# Point mutations in a minibinder against a dinitrogenase iron-molybdenum cofactor biosynthesis domain-containing protein

Target sequence: MKLAISSTGKDLNSLVDSRFGRCPYLLVVDTETKDWQAADNVSAQSARGAGVGTAQKVIDLGCSAVVSGNMGPNACRVLQSAGIKIYTGAFGITVAQALKDYNEGRLTELKDVPPGRGCGLGGRWGRGRGRGR

Starting binder, 74 residues: DKAIVLVDGPDVFVVVRVNGRTYILKFDRNAPGAERRILRMVRRLLRRVLGREFRRIRRVLRMVRRLLRRVYHQ

A model of the two together, with the target as the first chain:
Amino acid sequence: MKLAISSTGKDLNSLVDSRFGRCPYLLVVDTETKDWQAADNVSAQSARGAGVGTAQKVIDLGCSAVVSGNMGPNACRVLQSAGIKIYTGAFGITVAQALKDYNEGRLTELKDVPPGRGCGLGGRWGRGRGRGR
Amino acid sequence: DKAIVLVDGPDVFVVVRVNGRTYILKFDRNAPGAERRILRMVRRLLRRVLGREFRRIRRVLRMVRRLLRRVYHQ
């Protein structure tokens, strides 16, 4: 299967980019063959809709899963509607380390995101109609 | 088959998943007649992708219409 990782640079020693929609590169790794390539993410420079555009790139590259730091609600919704598994919270590590963590089951898949909520570590979502903070 | 509608500032996105493929359409949220135009364009896409599966096309269009009502007729 193919895994997309948001990246600040073109190789596996680059850091995972904390912003899915604004990452300059998507590193695409075939988890079976270990082959990988860097794909330019032109949507990172869009004035609007960068997250949806980046999600569309992931879909077009044929990826089945994504690793990133944070992800906006619309990008998350697009990826989930496409059946793509989402792993967020990969902050301050290299792409190589994130790939290792993914392969060893140390990343938690984000499941069942309510409409209108974002995907990310520490994000607030799914609260009732009570008093929010 | 799945459909979602997303709003992002002046943009509205219609995302449909049929036959294991995902299609994303982007529209100006505030264009005159946006709701009718969006439904027309989604129908064109579905006819191109699904051909003569008219019951499936109608079902997906109903999903999209319901979601667009939430955007334009709150």

The site on the target combines helical residues (Val52, Gln56, Ile59, Asn74, Arg77, Val78, Gln80, Ser81 and Ala82) with the loop residues Arg48, Gly49 and Gly83. The binder faces it with three β-strands and a loop. Every judgement of binding here derives from predicted structures, so contacts and outcomes alike are computed, not measured. Each mutant is compared with the template, the best design up to that point, which is replaced only when a mutant ranks higher.

## 1. Phe13 to Trp

Changing Phe13 to Trp, on the binder's second strand, leaves the rank about level. Both rings pack against the target's Val52, so this contact seems to accommodate a larger aromatic group. The pose shifts, and the binder's Val7 loses its backbone hydrogen bond to the target's Asn74.

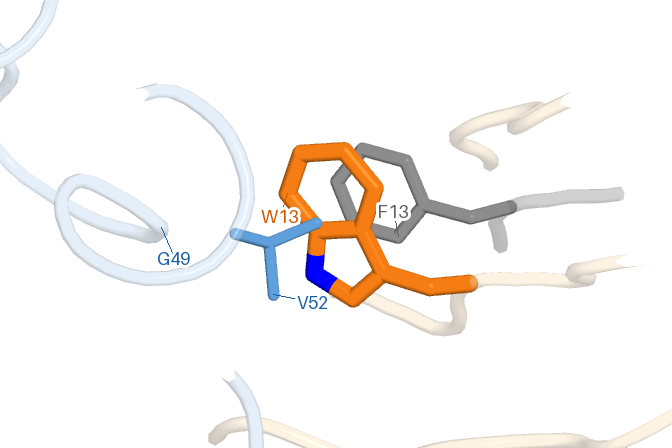
Phe13 (gray, old) to Trp (orange, new), with the target's Gly49 and Val52 in blue. Only one of the repeated predictions is pictured each time, with dashes for its possible hydrogen bonds; the text goes by what most predictions agree on, which may be fewer bonds.

## 2. Asp11 to Val

The mutant with Asp11 changed to Val ranks much like the template. This second-strand aspartate forms a salt bridge with the target's Arg48, which valine only grazes. The pose shifts and the binder's Phe13 gains packing on the target's Gly49, so the bridge is either dispensable or compensated for.

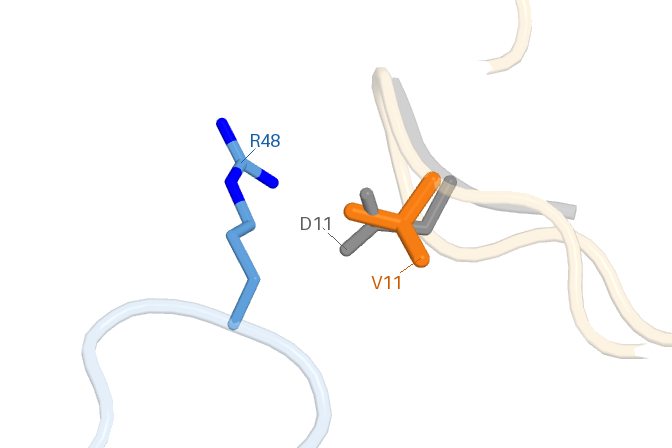
Asp11 to Val beside the target's Arg48.

## 3. Leu6 to Thr

Mutating Leu6 to Thr, on the first strand, ranks far lower. Leucine packs against the target's Asn74 and Arg77, whereas the mutant has no reliably predicted pose. Threonine, shorter and more polar, probably cannot cover the same surface.

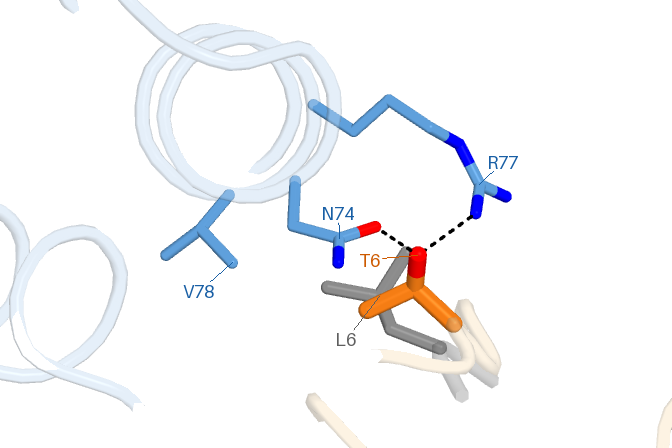
Leu6 to Thr, with the target's Asn74, Arg77 and Val78.

## 4. Ile24 to Gln

The rank falls steeply when Ile24 becomes Gln. This third-strand isoleucine rests against the target's Gln56, and with glutamine the binder cannot be placed confidently. Although its partner is polar, the position seems to need nonpolar packing.

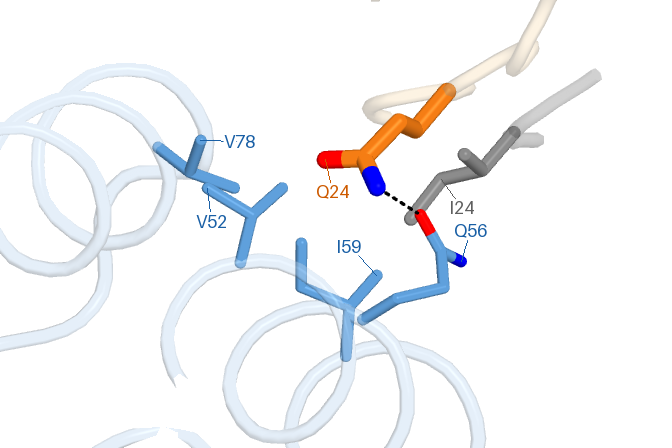
Ile24 to Gln, with the target's Val52, Gln56, Ile59 and Val78.

## 5. Leu6 to Ile

Leu6 to Ile ranks higher and becomes the template. Isoleucine keeps the packing on the target's Asn74 and Arg77, while the pose shifts and the binder's Val7 loses its backbone bond to Asn74. The contacts do not explain the gain. Isoleucine may suit the strand through its β-branching while supplying the nonpolar bulk that threonine, also β-branched, lacks.

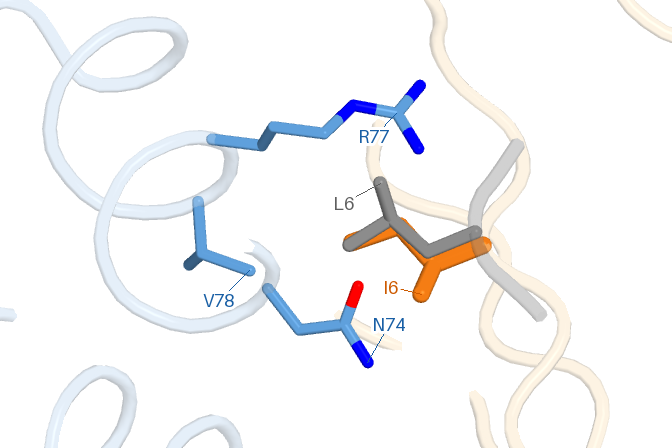
Leu6 to Ile, with the target's Asn74, Arg77 and Val78.

## 6. Pro10 to Asp

Replacing Pro10 with Asp, in the loop between the first two strands, lowers the rank. Proline packs against the target's Arg48, but aspartate hardly reaches it. Opposite charges yield no salt bridge here, and the lost packing may account for the decline.

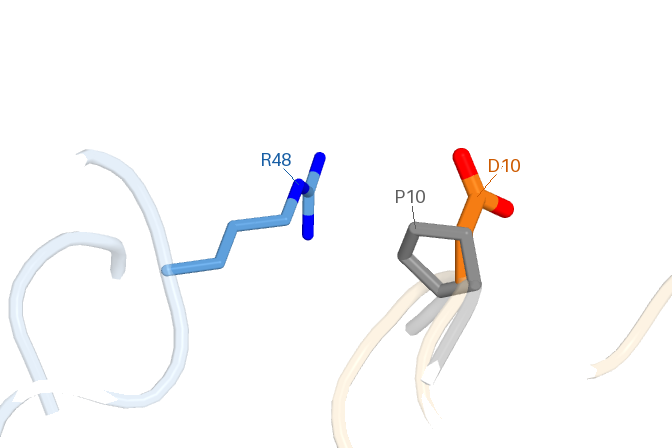
Pro10 to Asp beside the target's Arg48.

## 7. Arg17 to Met

Arg17 to Met, on the second strand, ranks below the template. Arginine packs against the target's Ala82 and donates a hydrogen bond to its backbone, near the end of a helix. Methionine lies against Ser81 instead, and its inability to donate that bond is a plausible cause.

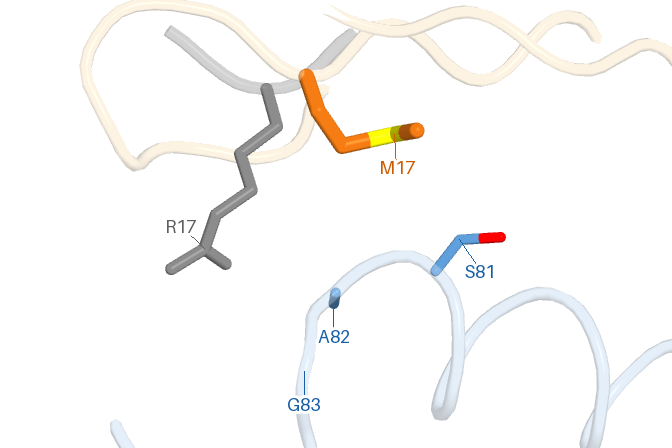
Arg17 to Met, with the target's Ser81, Ala82 and Gly83.

## 8. Lys26 to Arg

With Lys26 changed to Arg, the mutant ranks higher and is carried forward alongside Ile6. In the template this third-strand lysine has no persistent contact with the target, while the longer arginine just brushes the target's Gly49. So faint a contact leaves the gain largely unexplained.

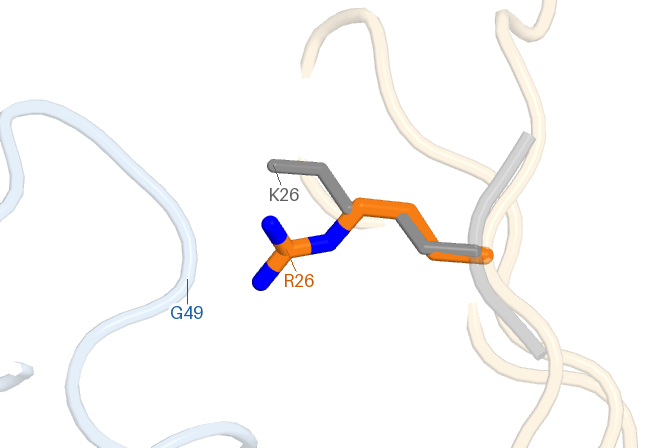
Lys26 to Arg near the target's Gly49.

## 9. Phe13 to Thr

A far lower rank follows the mutation of Phe13 to Thr. The ring's packing on the target's Val52 dwindles to a glancing contact, presumably because threonine is too small. A new hydrogen bond from the binder's Asp8 to the target's Asn74 does not make up for it.

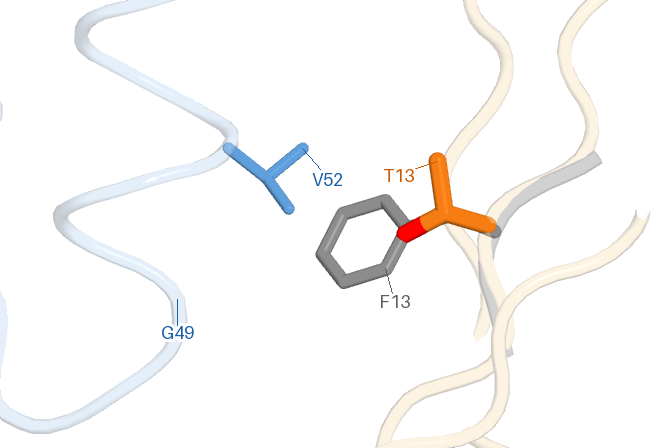
Phe13 to Thr, with the target's Gly49 and Val52.

## 10. Val5 to Tyr

Val5 to Tyr, on the first strand, ranks lower. Both residues make a backbone hydrogen bond to the target's Arg77, so that contact cannot explain the difference. The bulkier ring may fit less well within the binder.

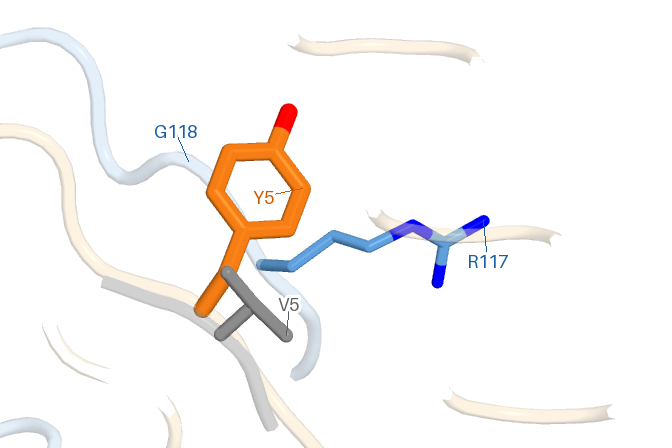
Val5 to Tyr, with the target's Arg117 and Gly118.

## 11. Ile6 to Lys

Changing Ile6 to Lys sends the rank far lower. Isoleucine packs on the target's Asn74 and Arg77, but lysine yields no dependable pose. It would bring a positive charge beside Arg77, and the result again suggests that this position needs a hydrophobic residue.

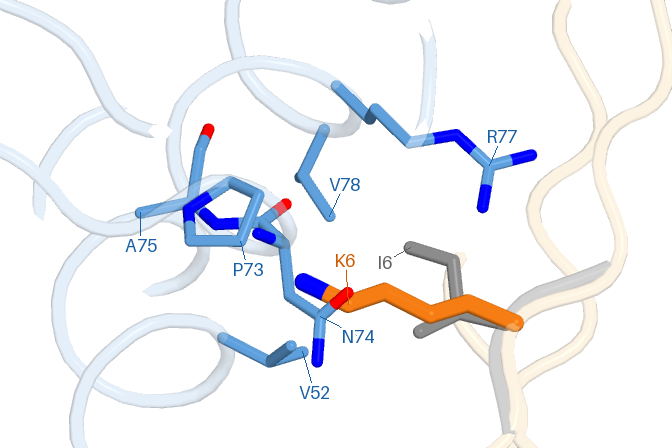
Ile6 to Lys, laid onto the template's pose, with the target's Val52, Pro73, Asn74, Ala75, Arg77 and Val78.

## 12. Asp8 to Glu

The Asp8 to Glu mutant ranks higher and becomes the template, retaining Ile6 and Arg26. On the first strand, aspartate only skims the target's Gly49 and Asn74. Glutamate forms hydrogen bonds to both the Gly49 backbone and Asn74, probably because its extra methylene brings the same carboxylate within reach.

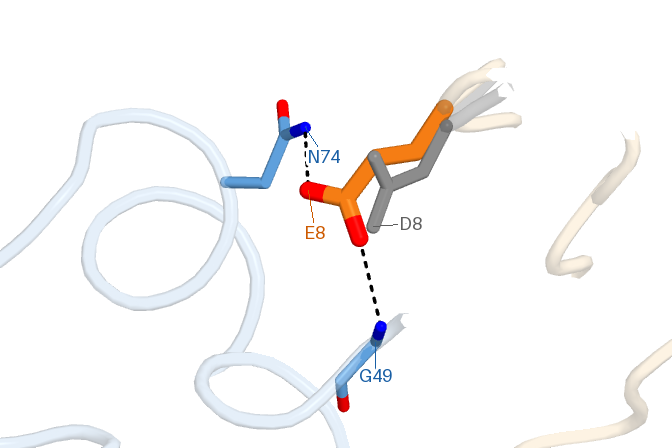
Asp8 to Glu, with the target's Gly49 and Asn74.

## 13. Phe13 to Tyr

Phe13 to Tyr makes little difference to the rank, and the template stays. Tyrosine preserves the packing on the target's Val52, although the binder's Glu8 loses its bond to the Gly49 backbone. As with tryptophan, keeping an aromatic ring appears sufficient.

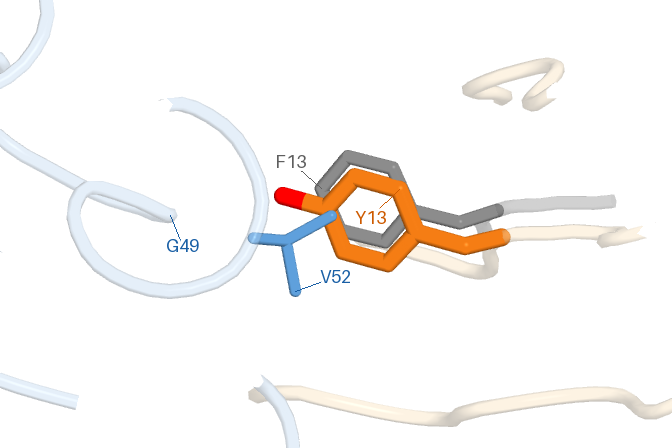
Phe13 to Tyr, with the target's Gly49 and Val52.

## 14. Pro10 to Gln

Substituting Gln for Pro10 gives about the same rank. Glutamine packs against the target's Arg48 as proline does, perhaps because it reaches farther than aspartate. The loop therefore does not seem to require proline's rigidity.

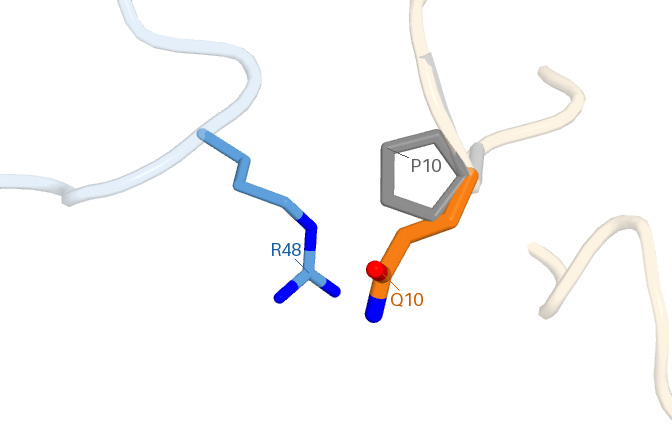
Pro10 to Gln beside the target's Arg48, with the old binder laid onto the new pose.

## 15. Phe13 to Leu

Phe13 to Leu ranks far below the template. Leucine still packs on the target's Val52, but the binder's Glu8 loses its bond to Gly49, and its Arg26 no longer lies near the like-charged Arg48. Tyrosine loses the same bond without penalty, so the likelier cause is the missing aromatic ring, whose broad, flat face leucine cannot supply.

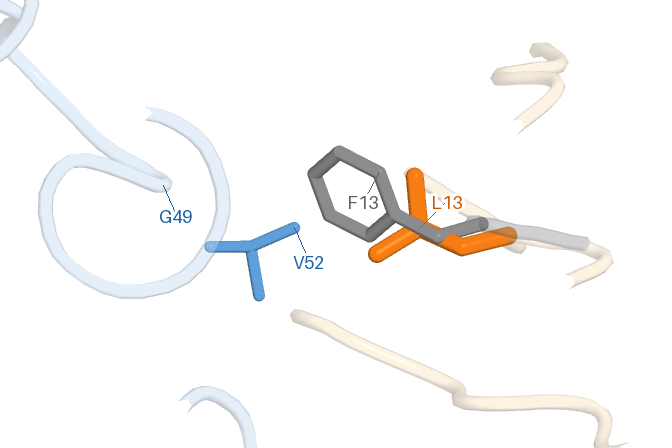
Phe13 to Leu, with the target's Gly49 and Val52.

## 16. Pro10 to Asn

The rank drops when Pro10 becomes Asn. Proline's packing on the target's Arg48 disappears, and asparagine makes no lasting contact, though the binder's Arg26 gains a hydrogen bond to the Arg48 backbone. Since neutral asparagine and charged aspartate both rank lower, lost packing is a better explanation than charge.

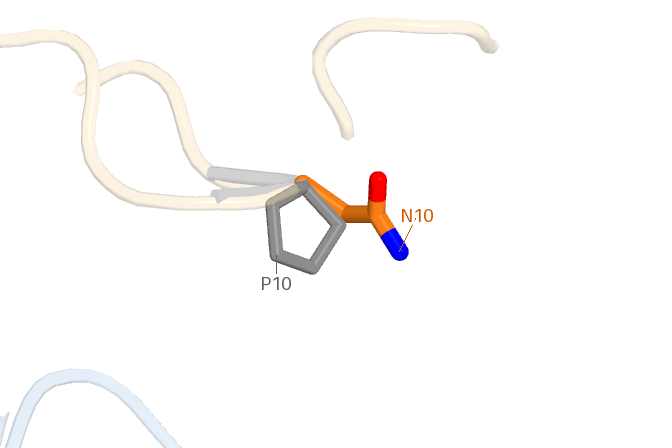
Pro10 to Asn, with the old binder laid onto the new pose and no target residue near enough to draw.

## The final design and what the site favors

Final sequence: DKAIVIVEGPDVFVVVRVNGRTYILRFDRNAPGAERRILRMVRRLLRRVLGREFRRIRRVLRMVRRLLRRVYHQ

The best design carries Leu6 to Ile, Lys26 to Arg and Asp8 to Glu. It ranks far higher than the starting binder, and its interface is predicted with confidence.

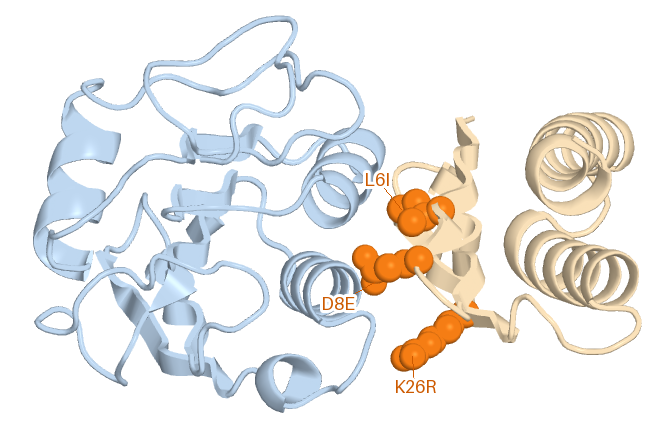
The final complex, with the target pale blue, the binder pale orange and the mutated side chains as orange spheres.

The predictions favor an interface carried by nonpolar packing at three binder positions. Position 6 needs a hydrophobic side chain against the target's Asn74 and Arg77, with isoleucine ahead of leucine. Position 13 needs an aromatic ring on Val52, and phenylalanine, tyrosine and tryptophan all serve. Position 24 favors isoleucine against Gln56, though only one alternative is tested.

Around these, the predictions favor glutamate at 8 to reach Gly49 and Asn74, arginine at 17 to bond with the Ala82 backbone, and proline or glutamine at 10 to pack on Arg48. Arginine is preferred to lysine at 26, despite lying near Arg48 in the final model, while the salt bridge from Asp11 appears optional. The binder's Ile4 on Arg77, and its Thr22 on Ile59 and Ala82, add packing whose importance is untested.

The substitutions most costly to predicted binding are polar or charged residues at 6, glutamine at 24 and non-aromatic residues at 13. Short polar residues at 10, methionine at 17 and tyrosine at 5 are also best avoided.